User: Here is the target, a DALR anticodon binding domain-containing protein from Actinomadura: MLVITVDPARVVTGVINEGTAFGRADVPHMDWDDRPRTWRNPGFVVRYAYARAAWTERWAGEMGVPAGEPHIEAEAERCFAERLADLPGRAAQAEREQDPRPFAFCLERLAAAYHDVHEHCPALPKGDEKPGAAHASRVTLARAARVALGNGLTMVGETPRERI

And here is the starting 76-residue minibinder: MTKKEKIIVAAVQKAVDKQPEEWKKSIGPKTFPKPFIEEVEFEGKKYSATLKNVSANLIGGLITKLYVKAKVKEIN

Predicted starting complex, target first:
């Protein structure tokens, strides 16, 4: 029996292709706290990651940085793609067990992974930097994050918001 | 991925691409319960893959993880 894990860029493409259907399952609602708005609050971590991804896409559009072919180069990007790939199975588990917590934890890990990508693999050019293929790939990663985190927040009973 | 693994993934992806959209979007792993053969071209050469016990995780119709028993044979 072979177990084959495929190129993580395919995960990113697949999430975008699936859109609002990605990771869909009948997940019970989660009751994360609204406050404090700190990194110690897992609900905040997830909500902020969604907002950060959504703002990255918006600002990329305003700066003329197009979304492009995803390619995974850095460890942070690989980790992010792996967390994306984990979501459908954990959503299915949460539905089967009628317990949102395995899925909610998976969202927390995905959010943390996206925060790492945003900090170490910025999609937006800095200063006089010209946009290139790496920036375009990272805009696509931000799009995948917005889709996945938005779907995840909605499934656990929250409304994804760009203002946190 | 090795060359052999790339050929196996391409073969299973070809079989997945033949399936209805509803099947691809259903919850859980996508399985092919019966053994089957797929022919694929890889790096300008043709291969025949015999595939058994296939279970695939799909995202957006694309295989991201694959469990399979396979034999690969180059064909001329």
């Amino acid at each position: 029996m072979l177990v084959i894990t495929v190129d993580p860029a395919r995960v990113v493409t697949g999430v975008i292709n699936e859109g609002t259907a990605f990771g869909r399952a009948d997940v019970p609602h989660m009751d994360w706290d609204d406050r404090p708005r700190t990194w110690r609050n897992p609900g905040f971590v997830v909500r902020y990651a969604y907002a950060r991804a959504a703002w990255t896409e918006r600002w990329a559009g305003e700066m003329g940085v197009p979304a492009g072919e995803p390619h995974i180069e850095a460890e942070a990007e690989r980790c992010f793609a792996e967390r994306l790939a984990d979501l459908p199975g954990r959503a299915a588990q949460a539905e089967r067990e009628q317990d949102p917590r395995p899925f909610a934890f998976c969202l927390e890990r995905l959010a943390a992974a996206y925060h790492d990508v945003h900090e170490h693999c910025p999609a937006l050019p800095k200063g006089d930097e010209k946009p290139g293929a790496a920036h375009a790939s990272r805009v696509t990663l931000a799009r995948a994050a917005r889709v996945a985190l938005g779907n995840g927040l909605t499934m656990v009973g929250e409304t994804p918001r760009e203002r946190i | 991925m090795t060359k052999k693994e790339k050929i196996i993934v391409a073969a299973v992806q070809k079989a997945v691409d033949k399936q209805p959209e509803e099947w691809k979007k259903s919850i859980g792993p996508k399985t092919f319960p019966k053994p089957f053969i797929e022919e694929v071209e890889f790096e300008g050469k043709k291969y025949s893959a015999t595939l058994k016990n296939v279970s695939a995780n799909l995202i957006g119709g694309l295989i991201t993880k694959l469990y399979v028993k396979a034999k690969v044979k180059e064909i001329n």

Where do they meet?

Advisor: Binder residues 64 to 68 pair as a strand with target L2 to V6, and the binder's first helix rests on target I4 and V6. Binder residues 59 to 63 reach the target helix spanning R10 to E18, with target F22 and A85 nearby. All structures and effects of swaps here are inferred from computer prediction, not measured.

User: How does a design with binder swaps E5K and L66F compare with the starting parent sequence?

Advisor: Both old side chains rest on target I4, which also pairs with the backbone of binder L66. The design is predicted to bind more weakly, so neither swap is kept. No reliable pose emerges, and either could be responsible.

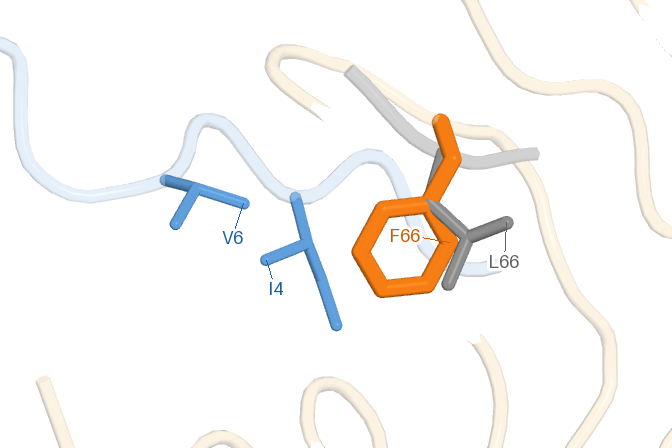
L66F near target I4 and V6, with the old side chain gray, the new one orange and target residues blue. These views use one predicted model apiece and draw its polar contacts as dashes; the description keeps to bonds found in a majority of the models.

User: How would K65R with Y67F change engagement?

Advisor: Binder K65 grazes target V3, I4 and T5, while Y67 lies against target V3. Predicted engagement is about the same, and the parent sequence stays. Both new residues repeat the old contacts, suggesting that the tyrosine hydroxyl contributes little.

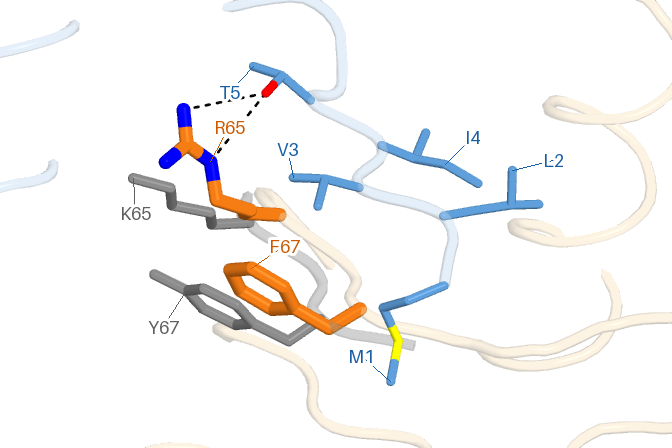
Y67F and K65R beside target M1 to T5.

User: Might I27G with K69D bind more poorly?

Advisor: Binder I27, in a loop, brushes target A92 and E95, and K69 leans on target M1. The design should bind better, and becomes the parent sequence. G27 has no lasting contact, while D69 hydrogen-bonds to the backbone of target M1. An acid may suit the target's amino terminus better than lysine, though the two swaps cannot be separated.

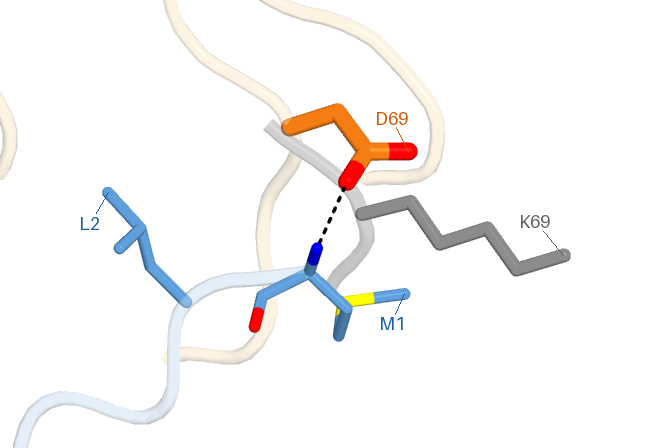
K69D beside target M1 and L2.

User: My colleague thinks L62M with L66M binds more poorly. Is that so?

Advisor: Binder L62 touches target T13, and L66 sits on target I4. The prediction agrees, by a wide margin, so both swaps are dropped. M62 lies against target R10, and M66 retains the contacts with target I4. Flexible methionine may fit less snugly than leucine, but the contacts do not explain so large a loss.

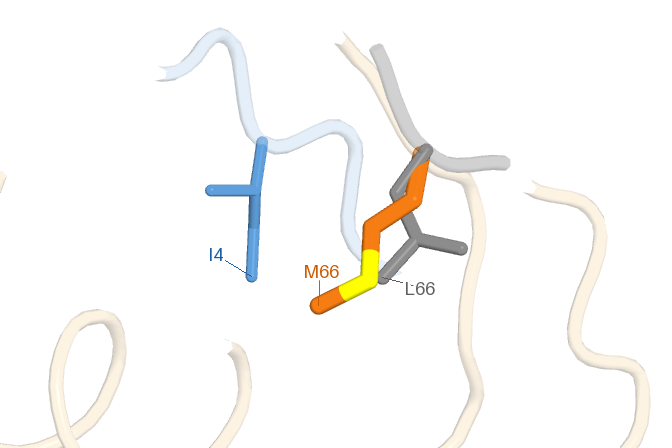
L66M beside target I4.

User: Does L66F with Y67F hurt or help?

Advisor: These neighboring binder residues cover target I4 and V3, respectively. The pair is predicted to hurt greatly and is discarded. Strand pairing survives and F67 also reaches target M1, but binder M1 loses target I4 and V6, and binder V9 loses target I4. Since Y67F was tolerated earlier, the likelier cause is the ring at 66 crowding the binder's helix away.

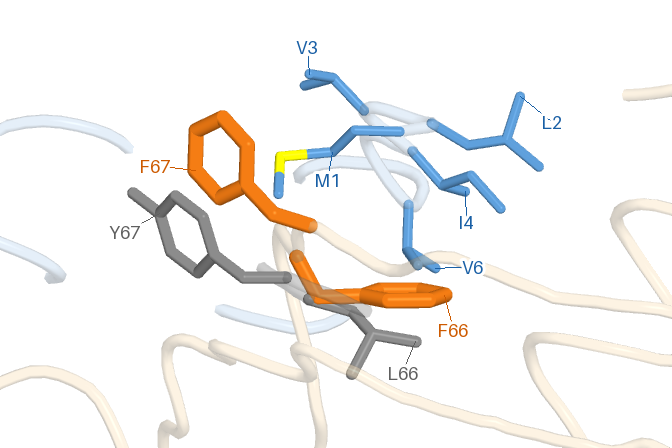
L66F and Y67F with target M1 to I4 and V6.

User: After E5D and L66F, is binding more or less avid?

Advisor: Binder E5 and L66 both contact target I4. Binding is predicted to be far less avid, so the parent sequence stands. There is no dependable pose. All three designs containing F66 lose ground, which casts suspicion on it, although it never appears alone.

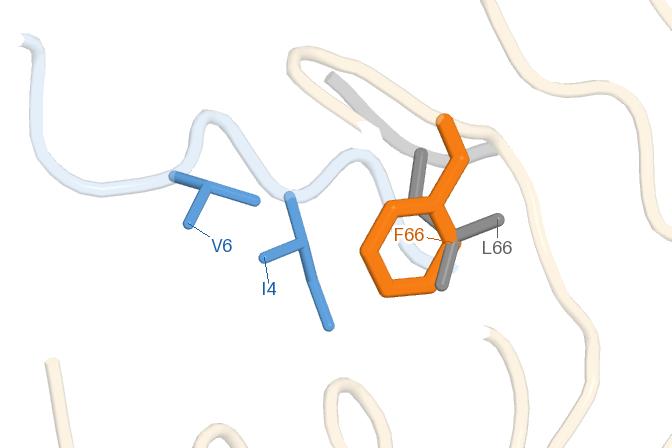
L66F near target I4 and V6.

User: How does T64L with Y67A compare with the parent sequence?

Advisor: Binder T64 pairs its backbone with target V6 and touches target V11, while Y67 covers target V3. Modelled binding is much weaker, and neither swap is kept. L64 additionally reaches target A85, but A67 only skims the target strand. Other contacts appear, including a hydrogen bond from binder N57 to the backbone of target A85, yet binder I59 loses that residue and binder Q13 loses its bond to target R10. Leucine may displace its neighbors, or alanine may leave target V3 too exposed.

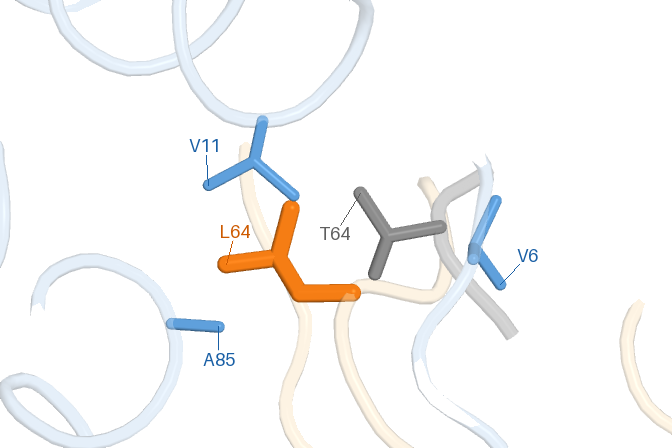
T64L among target V6, V11 and A85.

User: What would G28A do to engagement?

Advisor: Binder G28 is a loop residue with no consistent target contact. The swap is predicted to strengthen engagement and joins the parent sequence. A28 only brushes target A92, but binder S26 gains a hydrogen bond to the backbone of target G23. Alanine restricts the backbone more than glycine does, so it may settle the loop against the target.

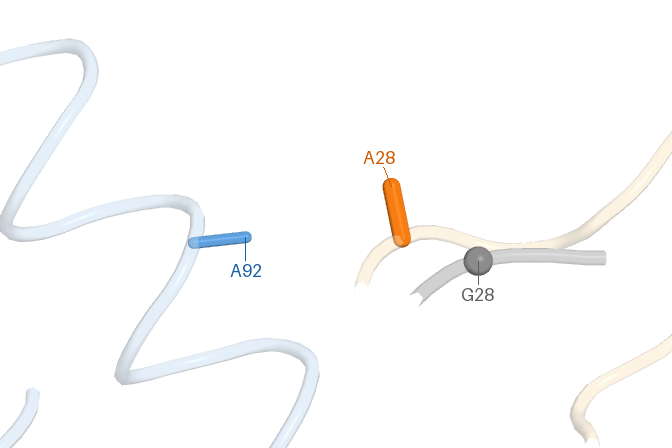
G28A near target A92.

User: Should I expect poorer binding from I8E with I63V?

Advisor: Binder I8 rests on target I4, and the backbone of I63 hydrogen-bonds to target R10. Yes, far poorer binding is expected, and both are dropped. No trustworthy pose forms. Placing a charge against hydrophobic target I4 seems more disruptive than trimming I63, though neither swap is isolated.

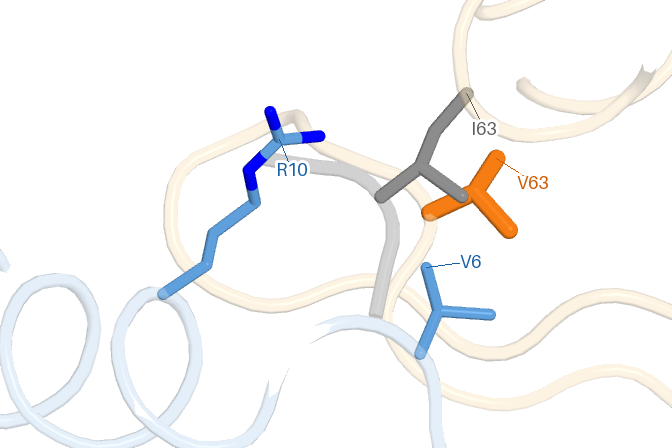
I63V near target V6 and R10.

User: Is my colleague right that Y67L binds more poorly?

Advisor: Binder Y67 lies over target V3. No, predicted binding is stronger, and L67 enters the parent sequence. Leucine keeps that contact, and binder D69 now also nestles against target M1. A medium aliphatic side chain may cover the valine more neatly than a ring, while offering more surface than alanine.

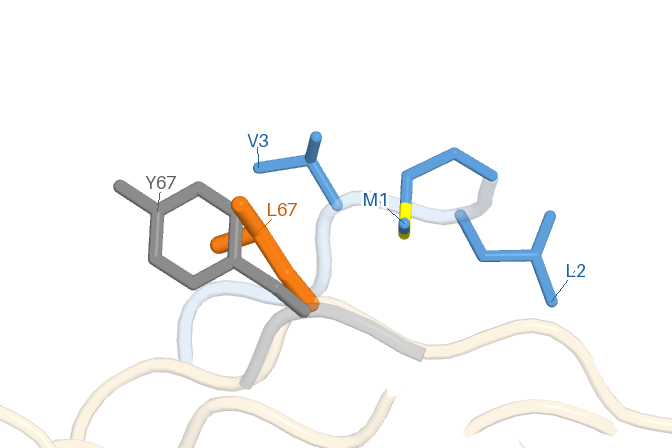
Y67L beside target M1, L2 and V3.

User: Does V68A help or hurt?

Advisor: Binder V68 pairs with target L2 through its backbone. The prediction says neither, so the parent sequence keeps valine. A68 makes the same hydrogen bond, which probably explains why shortening the side chain matters little.

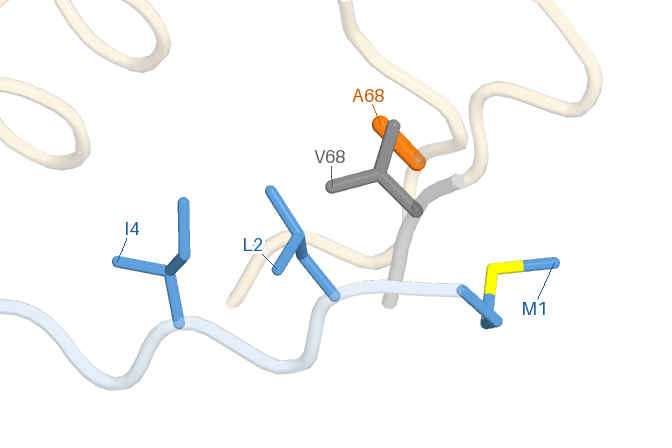
V68A near target M1, L2 and I4.

User: Does K25Q make binding more or less avid?

Advisor: Binder K25, in a loop, has only glancing contact with target E18. Binding is predicted to be less avid, so lysine stays. Q25 grazes the same residue but is uncharged, and the loss may reflect a missing attraction to the glutamate.

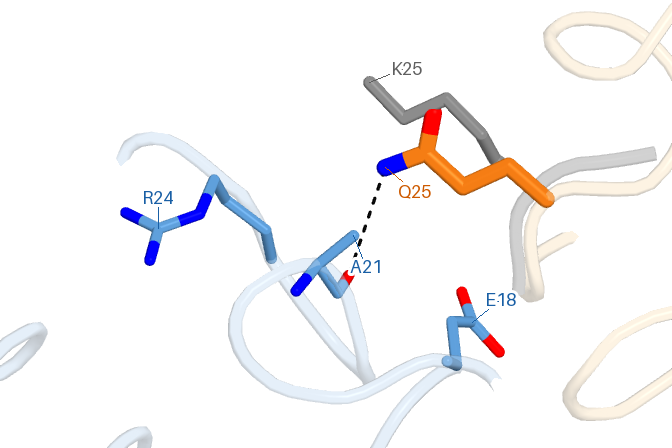
K25Q near target E18, A21 and R24.

User: How does the E21K design bind relative to the parent sequence?

Advisor: Binder E21 makes no sustained target contact. Computed binding is about the same, and the swap is not carried forward. K21 also stays clear of the target, presumably too distant for the charge reversal to matter.

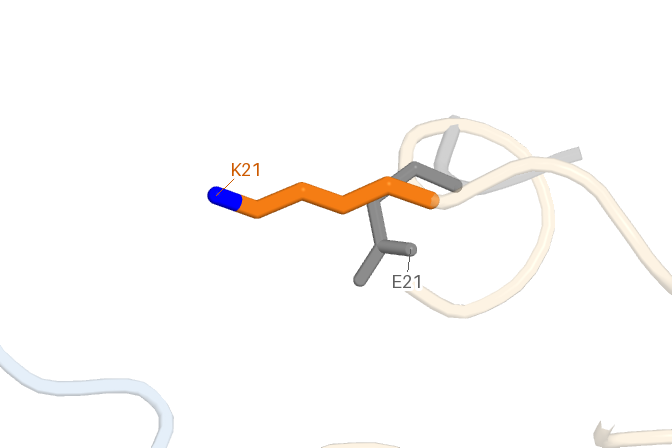
E21K, with no target residue close enough to be drawn.

User: How would I59V with L62F affect engagement?

Advisor: Binder I59 sits among target G14, V15, F22 and A85, and L62 now lies along target R10. The pair is predicted to weaken engagement and is set aside. V59 no longer reaches target A85, and F62 hardly meets target R10. Binder S26 gains contact with target F22, but binder Q13 and I63 lose their hydrogen bonds to target R10. An underfilled pocket or an awkward ring could be the cause.

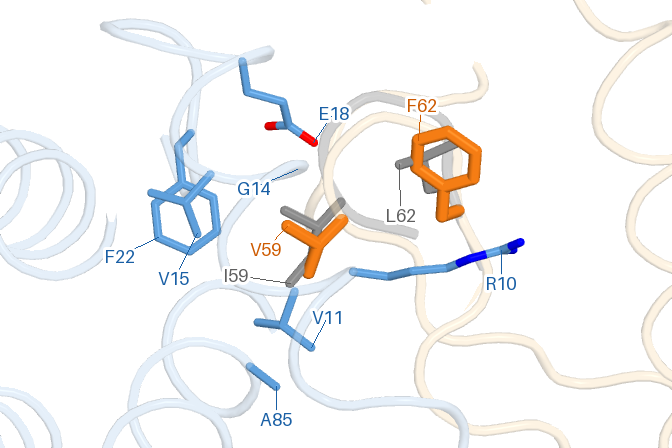
I59V and L62F with target R10, V11, G14, V15, E18, F22 and A85.

User: Might L62E with I63P bind more poorly?

Advisor: Both binder residues meet target R10, L62 through its side chain and I63 through a backbone hydrogen bond. No, the design should bind better, and it becomes the parent sequence. E62 forms a salt bridge with target R10, P63 only grazes target V6 and R10, and binder T64 gains contact with target V6. The bonds from binder 63 and Q13 to target R10 disappear, as do binder V9's contacts with target I4 and V6. The charge pair plausibly outweighs those losses, though proline may also help by stiffening the backbone.

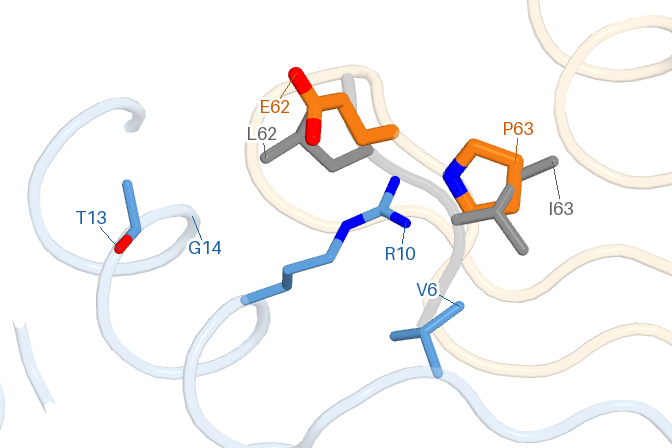
L62E and I63P with target V6, R10, T13 and G14.

User: My colleague expects poorer binding from K4R with T64D. Do you agree?

Advisor: Binder K4 has no regular target contact, while T64 touches target V6 and V11. Yes, predicted binding is far poorer, so neither is kept. R4 just reaches target L2, and binder V9 regains target I4. D64 retains its backbone bond and its contact with target V11, but no longer packs against target V6. A carboxylate beside two valines is probably costly to bury.

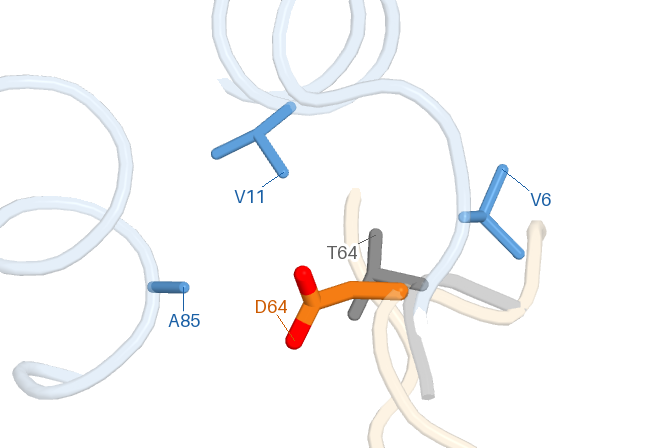
T64D among target V6, V11 and A85.

User: Would I8R with G27Y hurt or help?

Advisor: Binder I8 contacts target I4, and G27 now skims target P88, G89 and A92. The pair is predicted to hurt severely and is dropped. No convincing pose remains. As with I8E, a charge beside target I4 is suspect, but tyrosine could also crowd the loop.

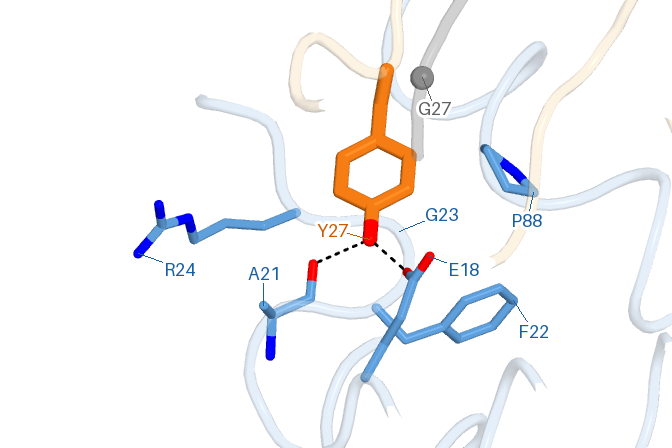
G27Y near target E18, A21, F22, G23, R24 and P88.

User: Which design is best overall?

Advisor: The one carrying I27G, G28A, L62E, I63P, Y67L and K69D, which has a confidently modelled interface and is predicted to bind far better than the start: MTKKEKIIVAAVQKAVDKQPEEWKKSGAPKTFPKPFIEEVEFEGKKYSATLKNVSANLIGGEPTKLLVDAKVKEIN

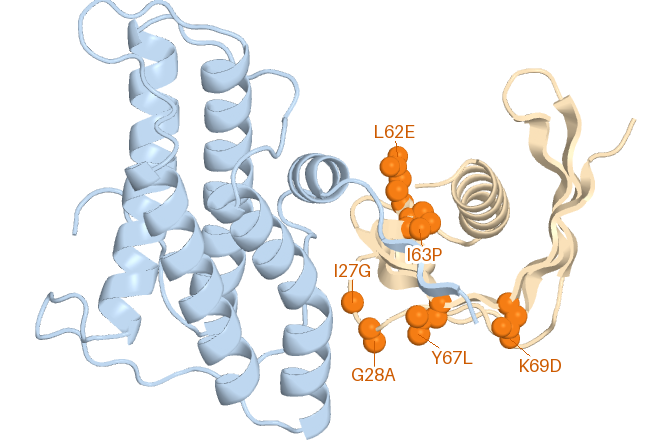
The final complex, with the target pale blue, the binder pale orange and side chains that differ from the start as orange spheres.

User: What does this target want from a binder?

Advisor: The predictions favor a strand whose backbone at binder 64, 66 and 68 pairs with target V6, I4 and L2. Around it they favor compact, uncharged side chains: binder I8 and L66 on target I4, T64 on target V6 and V11, and L67 on target V3. Binder I59 fills the hydrophobic patch by target V15, F22 and A85.

At the edges, they favor binder E62 facing target R10, with P63 alongside, D69 at target M1, and K25 near target E18. Small residues at binder 27 and 28 suit the loop, where S26 hydrogen-bonds to target E18 and G23. Binder 21, 65 and 68 tolerate the swaps tried.

The things to avoid appear to be charge at binder 8 or 64, phenylalanine or methionine at 62 or 66, and bulk at 27 or 64. Shrinking 59, or cutting 67 down to alanine, also looks risky. These warnings come from paired swaps, so they are less certain than the single-swap preferences for A28, L67 and K25.